User: The target is the ribonuclease P protein component from Ignavibacterium: MKLFSLSKYERIKEKKNIQLLIQDGSSVFSSKNSLKAIYLIQDSNEPGVKIAVGISRKAGKAVWRNKLKRIIRDAYRLNKNPLVKSAQQKNKQVLILFTSYSYNEQNNKKLHFNEIAEEVKSLLNKIEKRILGKSKGNQQSIR
The starting design is an 81-residue minibinder: MSELIEEVLEKIEELIERYGEKNIELIDIDDSVLIVIEPPVSKELLEEIIKVLKDYGVSFVVVYNENGEIKHIMFFDPEDN

Predicted structure:
């Protein structure tokens, strides 16, 4: 249970860090483009992963959006361990903002956990590759 | 999200719709709200949005672009402070 819990230390609590992530983070899209993540990888004495989930109000009504946020957080909890271990091994702190991209209530009135979880897992795998297989690739800011 | 923040958001959405503004997006991020602003946007609309935040006693931060135009407004649930 604790291995899959999302503690207060795994959430981005400082508003300046969310702002920094929006300004300087790189973007990656899930395999089916339903979701997007903006992430920032930094050297740290406290390595690990911290997340936030942001859903555009245009994506759906409040109940739908809150359910999607909860599903994304739960999917992260179940799939986080490889990324957390990689961040720790490389002495990196990883900040991640998950958001919807093509996924909205008009097209997906019923939320399917397994489909969303596979999309979250694809984002985590792509971010982990950036930690483990560093390249001279470009970082892209959010638009 | 508290009832206070939802009321603030409804007021802001009403303003955006009244002005016919298409260059503002509201994003719920956990315990905060990010307003993304892509200039040009009516100065009067932005002033009214800030007035709503002030009237409700909501803490907020304004971020400007290189040209001195408002790019982001981030505000927070006062119950979390």
How does it sit on the target?

Expert: All structures here are models, and each verdict on stronger, weaker or unchanged binding is computed rather than measured. The binder's first strand pairs with the target, with backbone hydrogen bonds from L26 and D28 to target R57 and I55. Binder I27 lies over target G54, I55 and S56, and binder I29 meets target G54 and L97.

The binder's acidic E6, E13, D28 and D30 form salt bridges with a basic patch comprising target R57, R65, K69 and R73. Binder L34, H72, M74 and F76 face the target helix bearing K15, I18, Q19 and I22.

User: What does the swap I29Y do to the binder?

Expert: Its predicted effect is neutral, so the starting design remains the parent sequence. The tyrosine keeps this loop position's contacts with target G54 and L97 and reaches A52 and V53 as well, but the wider coverage brings no evident benefit.

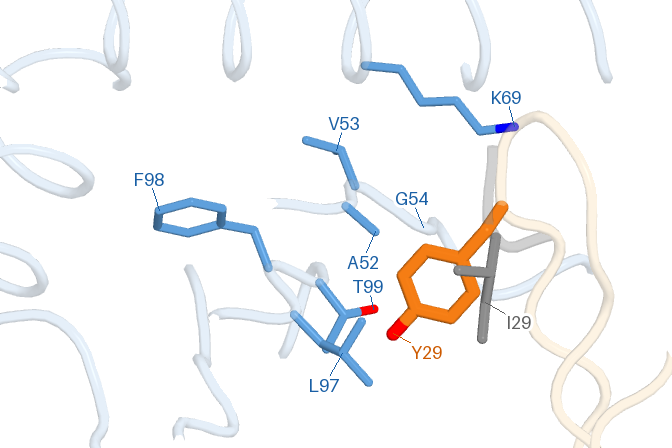
I29Y beside target A52, V53, G54 and L97, with the old side chain gray, the new one orange and target residues blue. These views use one predicted model apiece and draw its polar contacts as dashes; the text counts only contacts that most of the models share.

User: What about I27V together with H72N?

Expert: This mutant ties with the parent sequence in silico and is set aside. Valine still covers target G54, I55 and S56, while asparagine on the fourth strand only grazes target I22. The histidine's closer contact there appears dispensable.

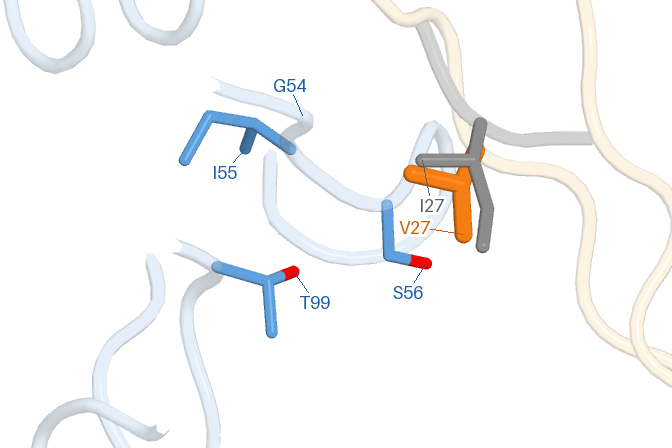
I27V with target G54, I55 and S56.

User: And N81L, at the binder's C terminus?

Expert: Predicted binding is about the same, and N81 stays. Leucine gives up the hydrogen bond to target K15 and hardly reaches that residue, suggesting that the bond contributes little.

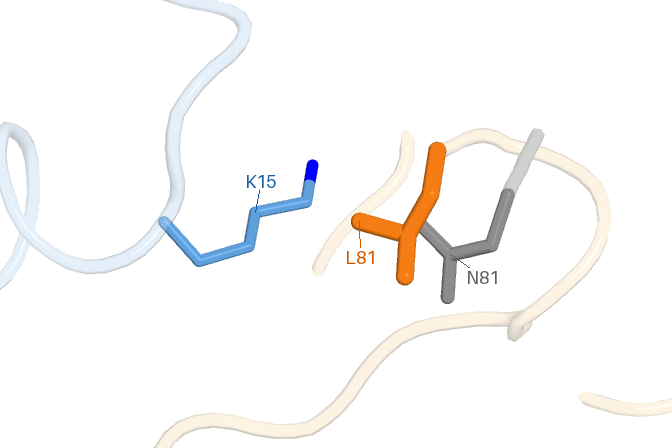
N81L near target K15, with the old binder laid onto the new pose.

User: How does E38R fare?

Expert: It comes out level in silico and is not kept. The loop glutamate has no consistent partner, whereas arginine hydrogen-bonds to the backbone of target R143. Chain ends are often mobile, which may limit the value of that bond.

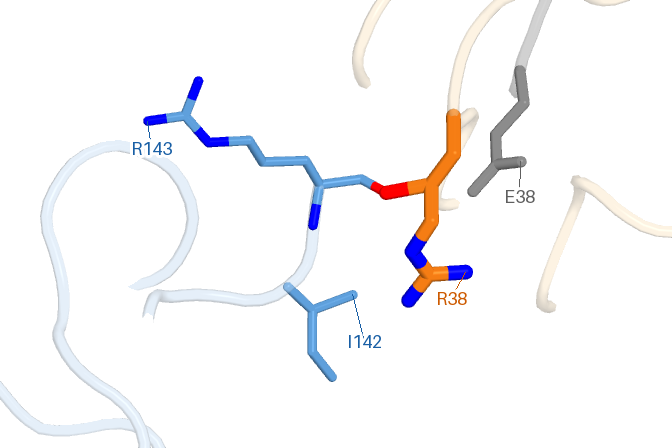
E38R with target I142 and R143.

User: What happens with M74F?

Expert: This mutant outperforms the parent sequence in silico and takes its place. On the fourth strand, methionine touches target I18 and Q19, while phenylalanine also spans K15 and I22. Binder V63 settles against target I22 too, although binder E6 loses its salt bridge to target R57. A broad, rigid ring probably suits the nonpolar surface of this helix.

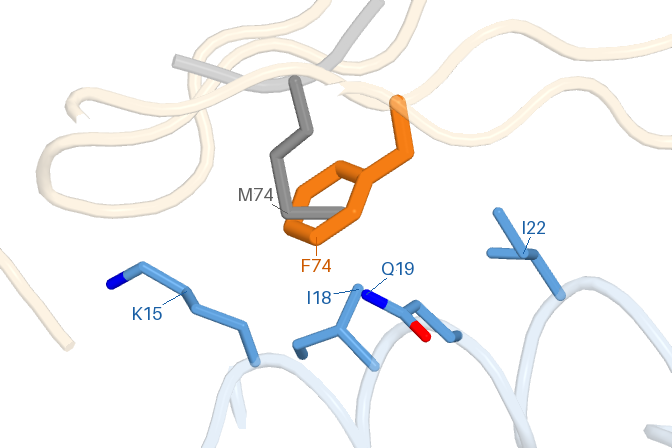
M74F with target K15, I18, Q19 and I22.

User: With F74 in place, what does D30E do?

Expert: The predicted effect is neutral, so D30 remains. The loop aspartate forms a salt bridge with target R73, while the longer glutamate only brushes R11 and R73. The contacts do not explain why this costs nothing apparent.

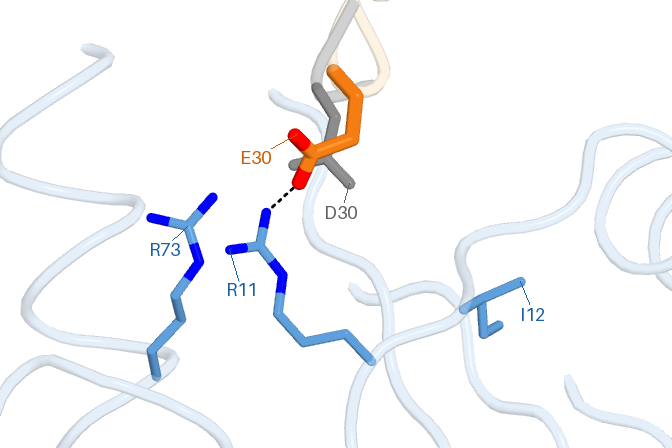
D30E with target R11 and R73.

User: And F76Q?

Expert: It underperforms in silico, and the parent sequence keeps F76. Both side chains rest against target K15 from the fourth strand, but binder I29 and V63 lose contact with target I18 and I22, respectively. An aromatic face may sit better along the lysine's hydrocarbon stem and help seat the sheet.

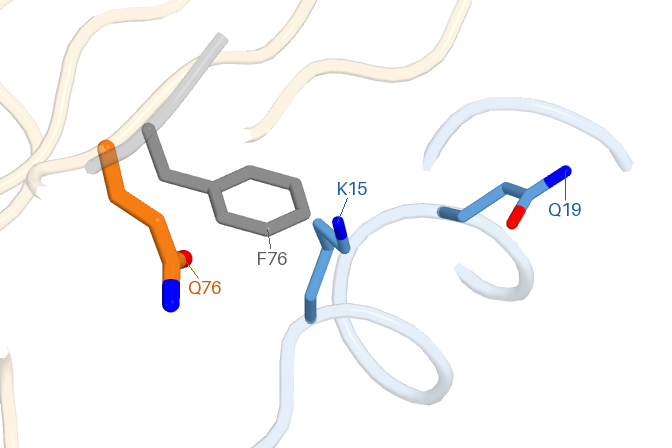
F76Q with target K15 and Q19.

User: What comes of I29M?

Expert: The predicted effect is positive, and M29 joins F74 in the parent sequence. Methionine touches target I18 and L97, just as isoleucine does in this background. The difference is in its neighbors: binder D28 trades its salt bridge with target R57 for a salt bridge and a backbone hydrogen bond with K69, and binder D30 also leans on that lysine. Since tyrosine gives no gain in the starting design, flexibility may matter more than bulk in letting this loop settle.

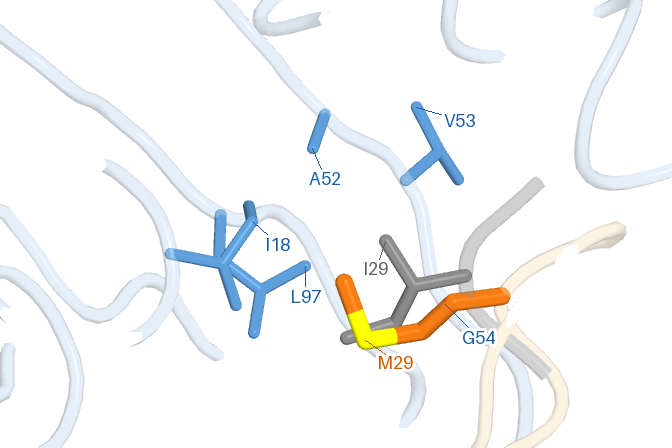
I29M with target I18, G54 and L97.

User: What if L4K is combined with M29I?

Expert: The mutant underperforms by a wide margin in silico, and neither swap is kept. Restoring isoleucine preserves contact with target I18 and L97 but undoes the neighboring interactions with target K69, returning binder D28 to target R57. Position 4, in the first helix, has no lasting target contact either way. Lysine there might unsettle the binder's own fold, but its share of the loss is not isolated.

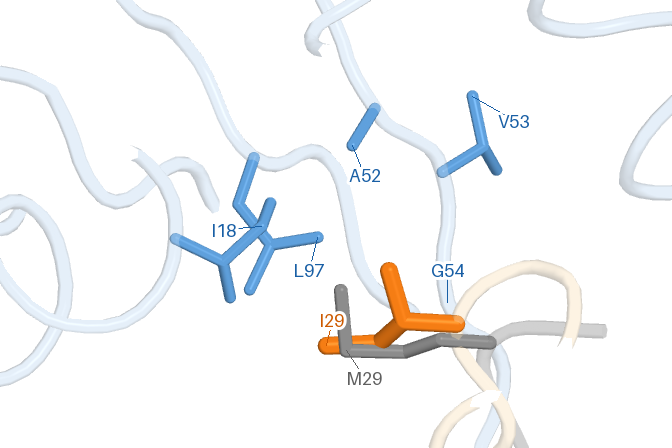
M29I with target I18, G54 and L97.

User: How does F76Y compare?

Expert: It matches the parent sequence in silico, so F76 stays. Tyrosine lies against target K15 as phenylalanine does, consistent with the ring mattering and the hydroxyl adding little.

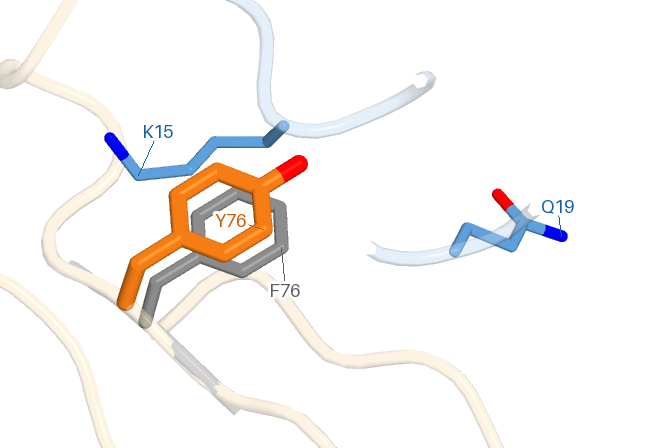
F76Y with target K15 and Q19.

User: And E13D?

Expert: Predicted binding is essentially unchanged, and E13 is retained. The shorter acid still forms the salt bridge from the first helix to target R57, so either length seems to serve.

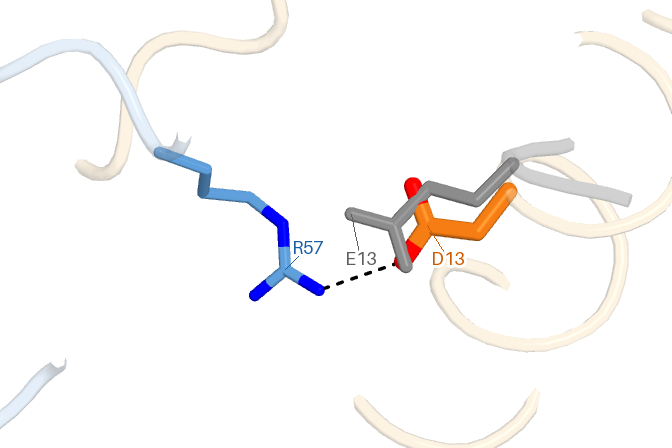
E13D with target R57.

User: What does F74D do?

Expert: Its predicted effect is strongly negative, so F74 stays. In the parent sequence the ring covers target K15, I18 and I22, whereas aspartate makes only glancing contact with I18 and Q19. Binder M29 also parts from target I18, and binder D30 from target K69. Although the target is basic overall, this patch apparently needs nonpolar bulk.

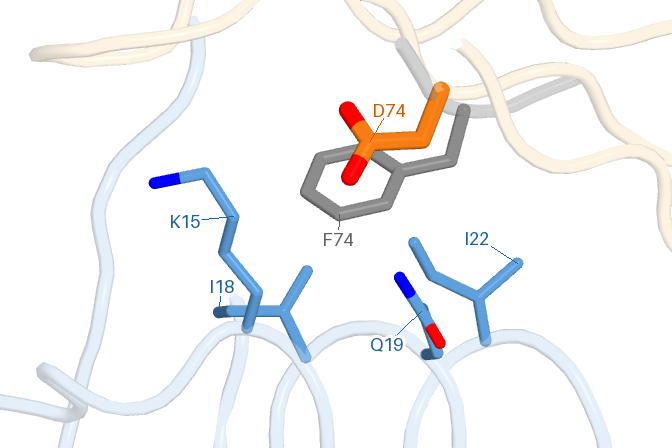
F74D with target K15, I18, Q19 and I22.

User: What about I24V with I27A?

Expert: The pair underperforms in silico and is dropped. On the first strand, V24 gains a backbone hydrogen bond to target K58, which I24 only skims, but A27 largely loses isoleucine's contact with target G54, I55 and S56. Binder D30 also slips off target K69. Alanine may be too small where valine is tolerated, though neither mutant changes position 27 alone.

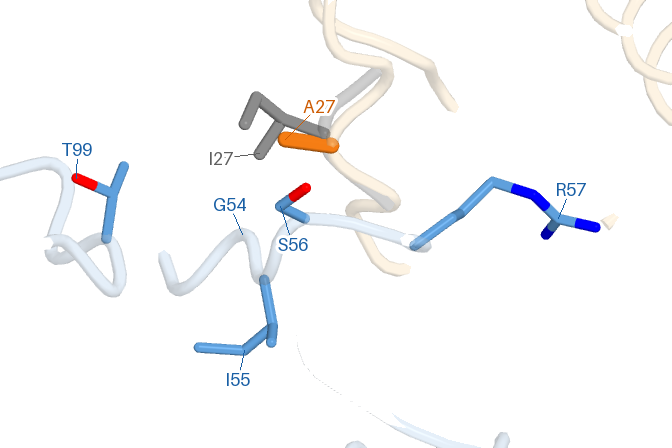
I27A with target G54, I55, S56 and R57.

User: How about E6L?

Expert: The predicted effect is neutral, leaving the parent sequence as it is. This first-helix glutamate is now only marginally in contact with target R57, so little is probably lost when leucine finds no regular partner.

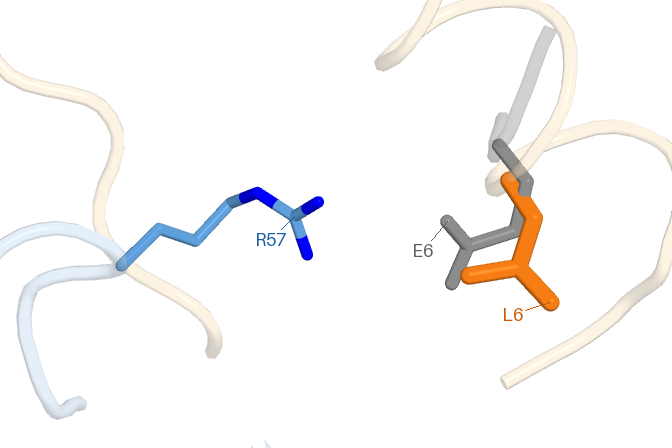
E6L with target R57.

User: And V61M?

Expert: It performs on a par with the parent sequence in silico and is not adopted. Both residues touch target Q19 from the third strand, and the extra length finds no new partner.

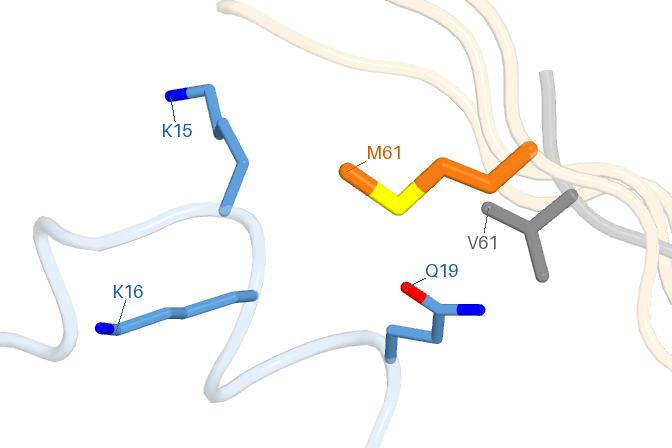
V61M with target K15, K16 and Q19.

User: What happens with E25D and F76W together?

Expert: This mutant outperforms the parent sequence in silico, and both swaps are carried forward. On the first strand, D25 keeps the hydrogen bond to target S56 but sheds glutamate's packing against S56 and K58. W76 stays against target K15, where its larger ring may cover the lysine better. The contacts offer no clear explanation, and neither swap can be credited alone.

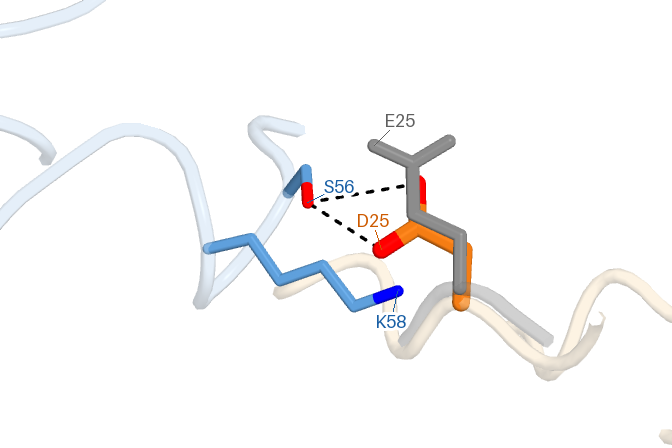
E25D with target S56 and K58.

User: Which design comes out best overall?

Expert: It is the one carrying E25D, I29M, M74F and F76W: MSELIEEVLEKIEELIERYGEKNIDLIDMDDSVLIVIEPPVSKELLEEIIKVLKDYGVSFVVVYNENGEIKHIFFWDPEDN
It far outperforms the starting design in silico, and its interface is predicted with confidence.

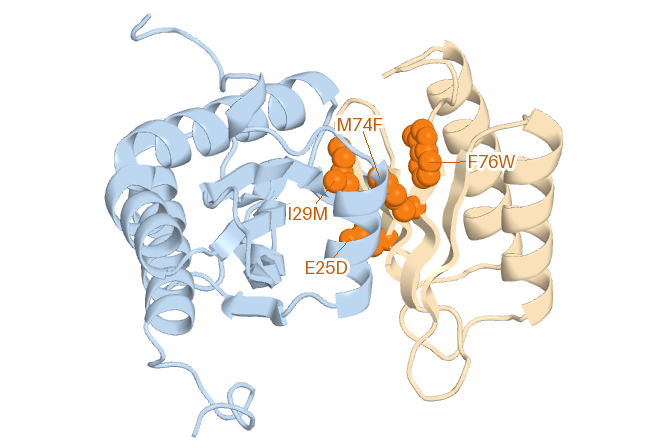
The final complex, with the target pale blue, the binder pale orange and side chains that differ from the start as orange spheres.

User: What does this target want from a binder?

Expert: The predictions favor a paired strand flanked by acids and nonpolar side chains. Binder L26 and D28 supply backbone hydrogen bonds to target R57 and I55, with isoleucine or valine between them at 27. Methionine is preferred at 29, against target I18 and L97. Acids at binder positions 13, 28 and 30 meet target R57, R65, K69 and R73, and either acid length is tolerated at 13 and 30.

Against the target helix, the models favor phenylalanine at binder position 74, covering target K15, I18 and I22, and an aromatic ring at 76 beside target K15. The best version pairs W76 with D25.

The predictions argue against aspartate at 74, glutamine at 76, and the combinations I24V with I27A and L4K with M29I. An added contact alone, as with I29Y or E38R, does not ensure stronger predicted binding.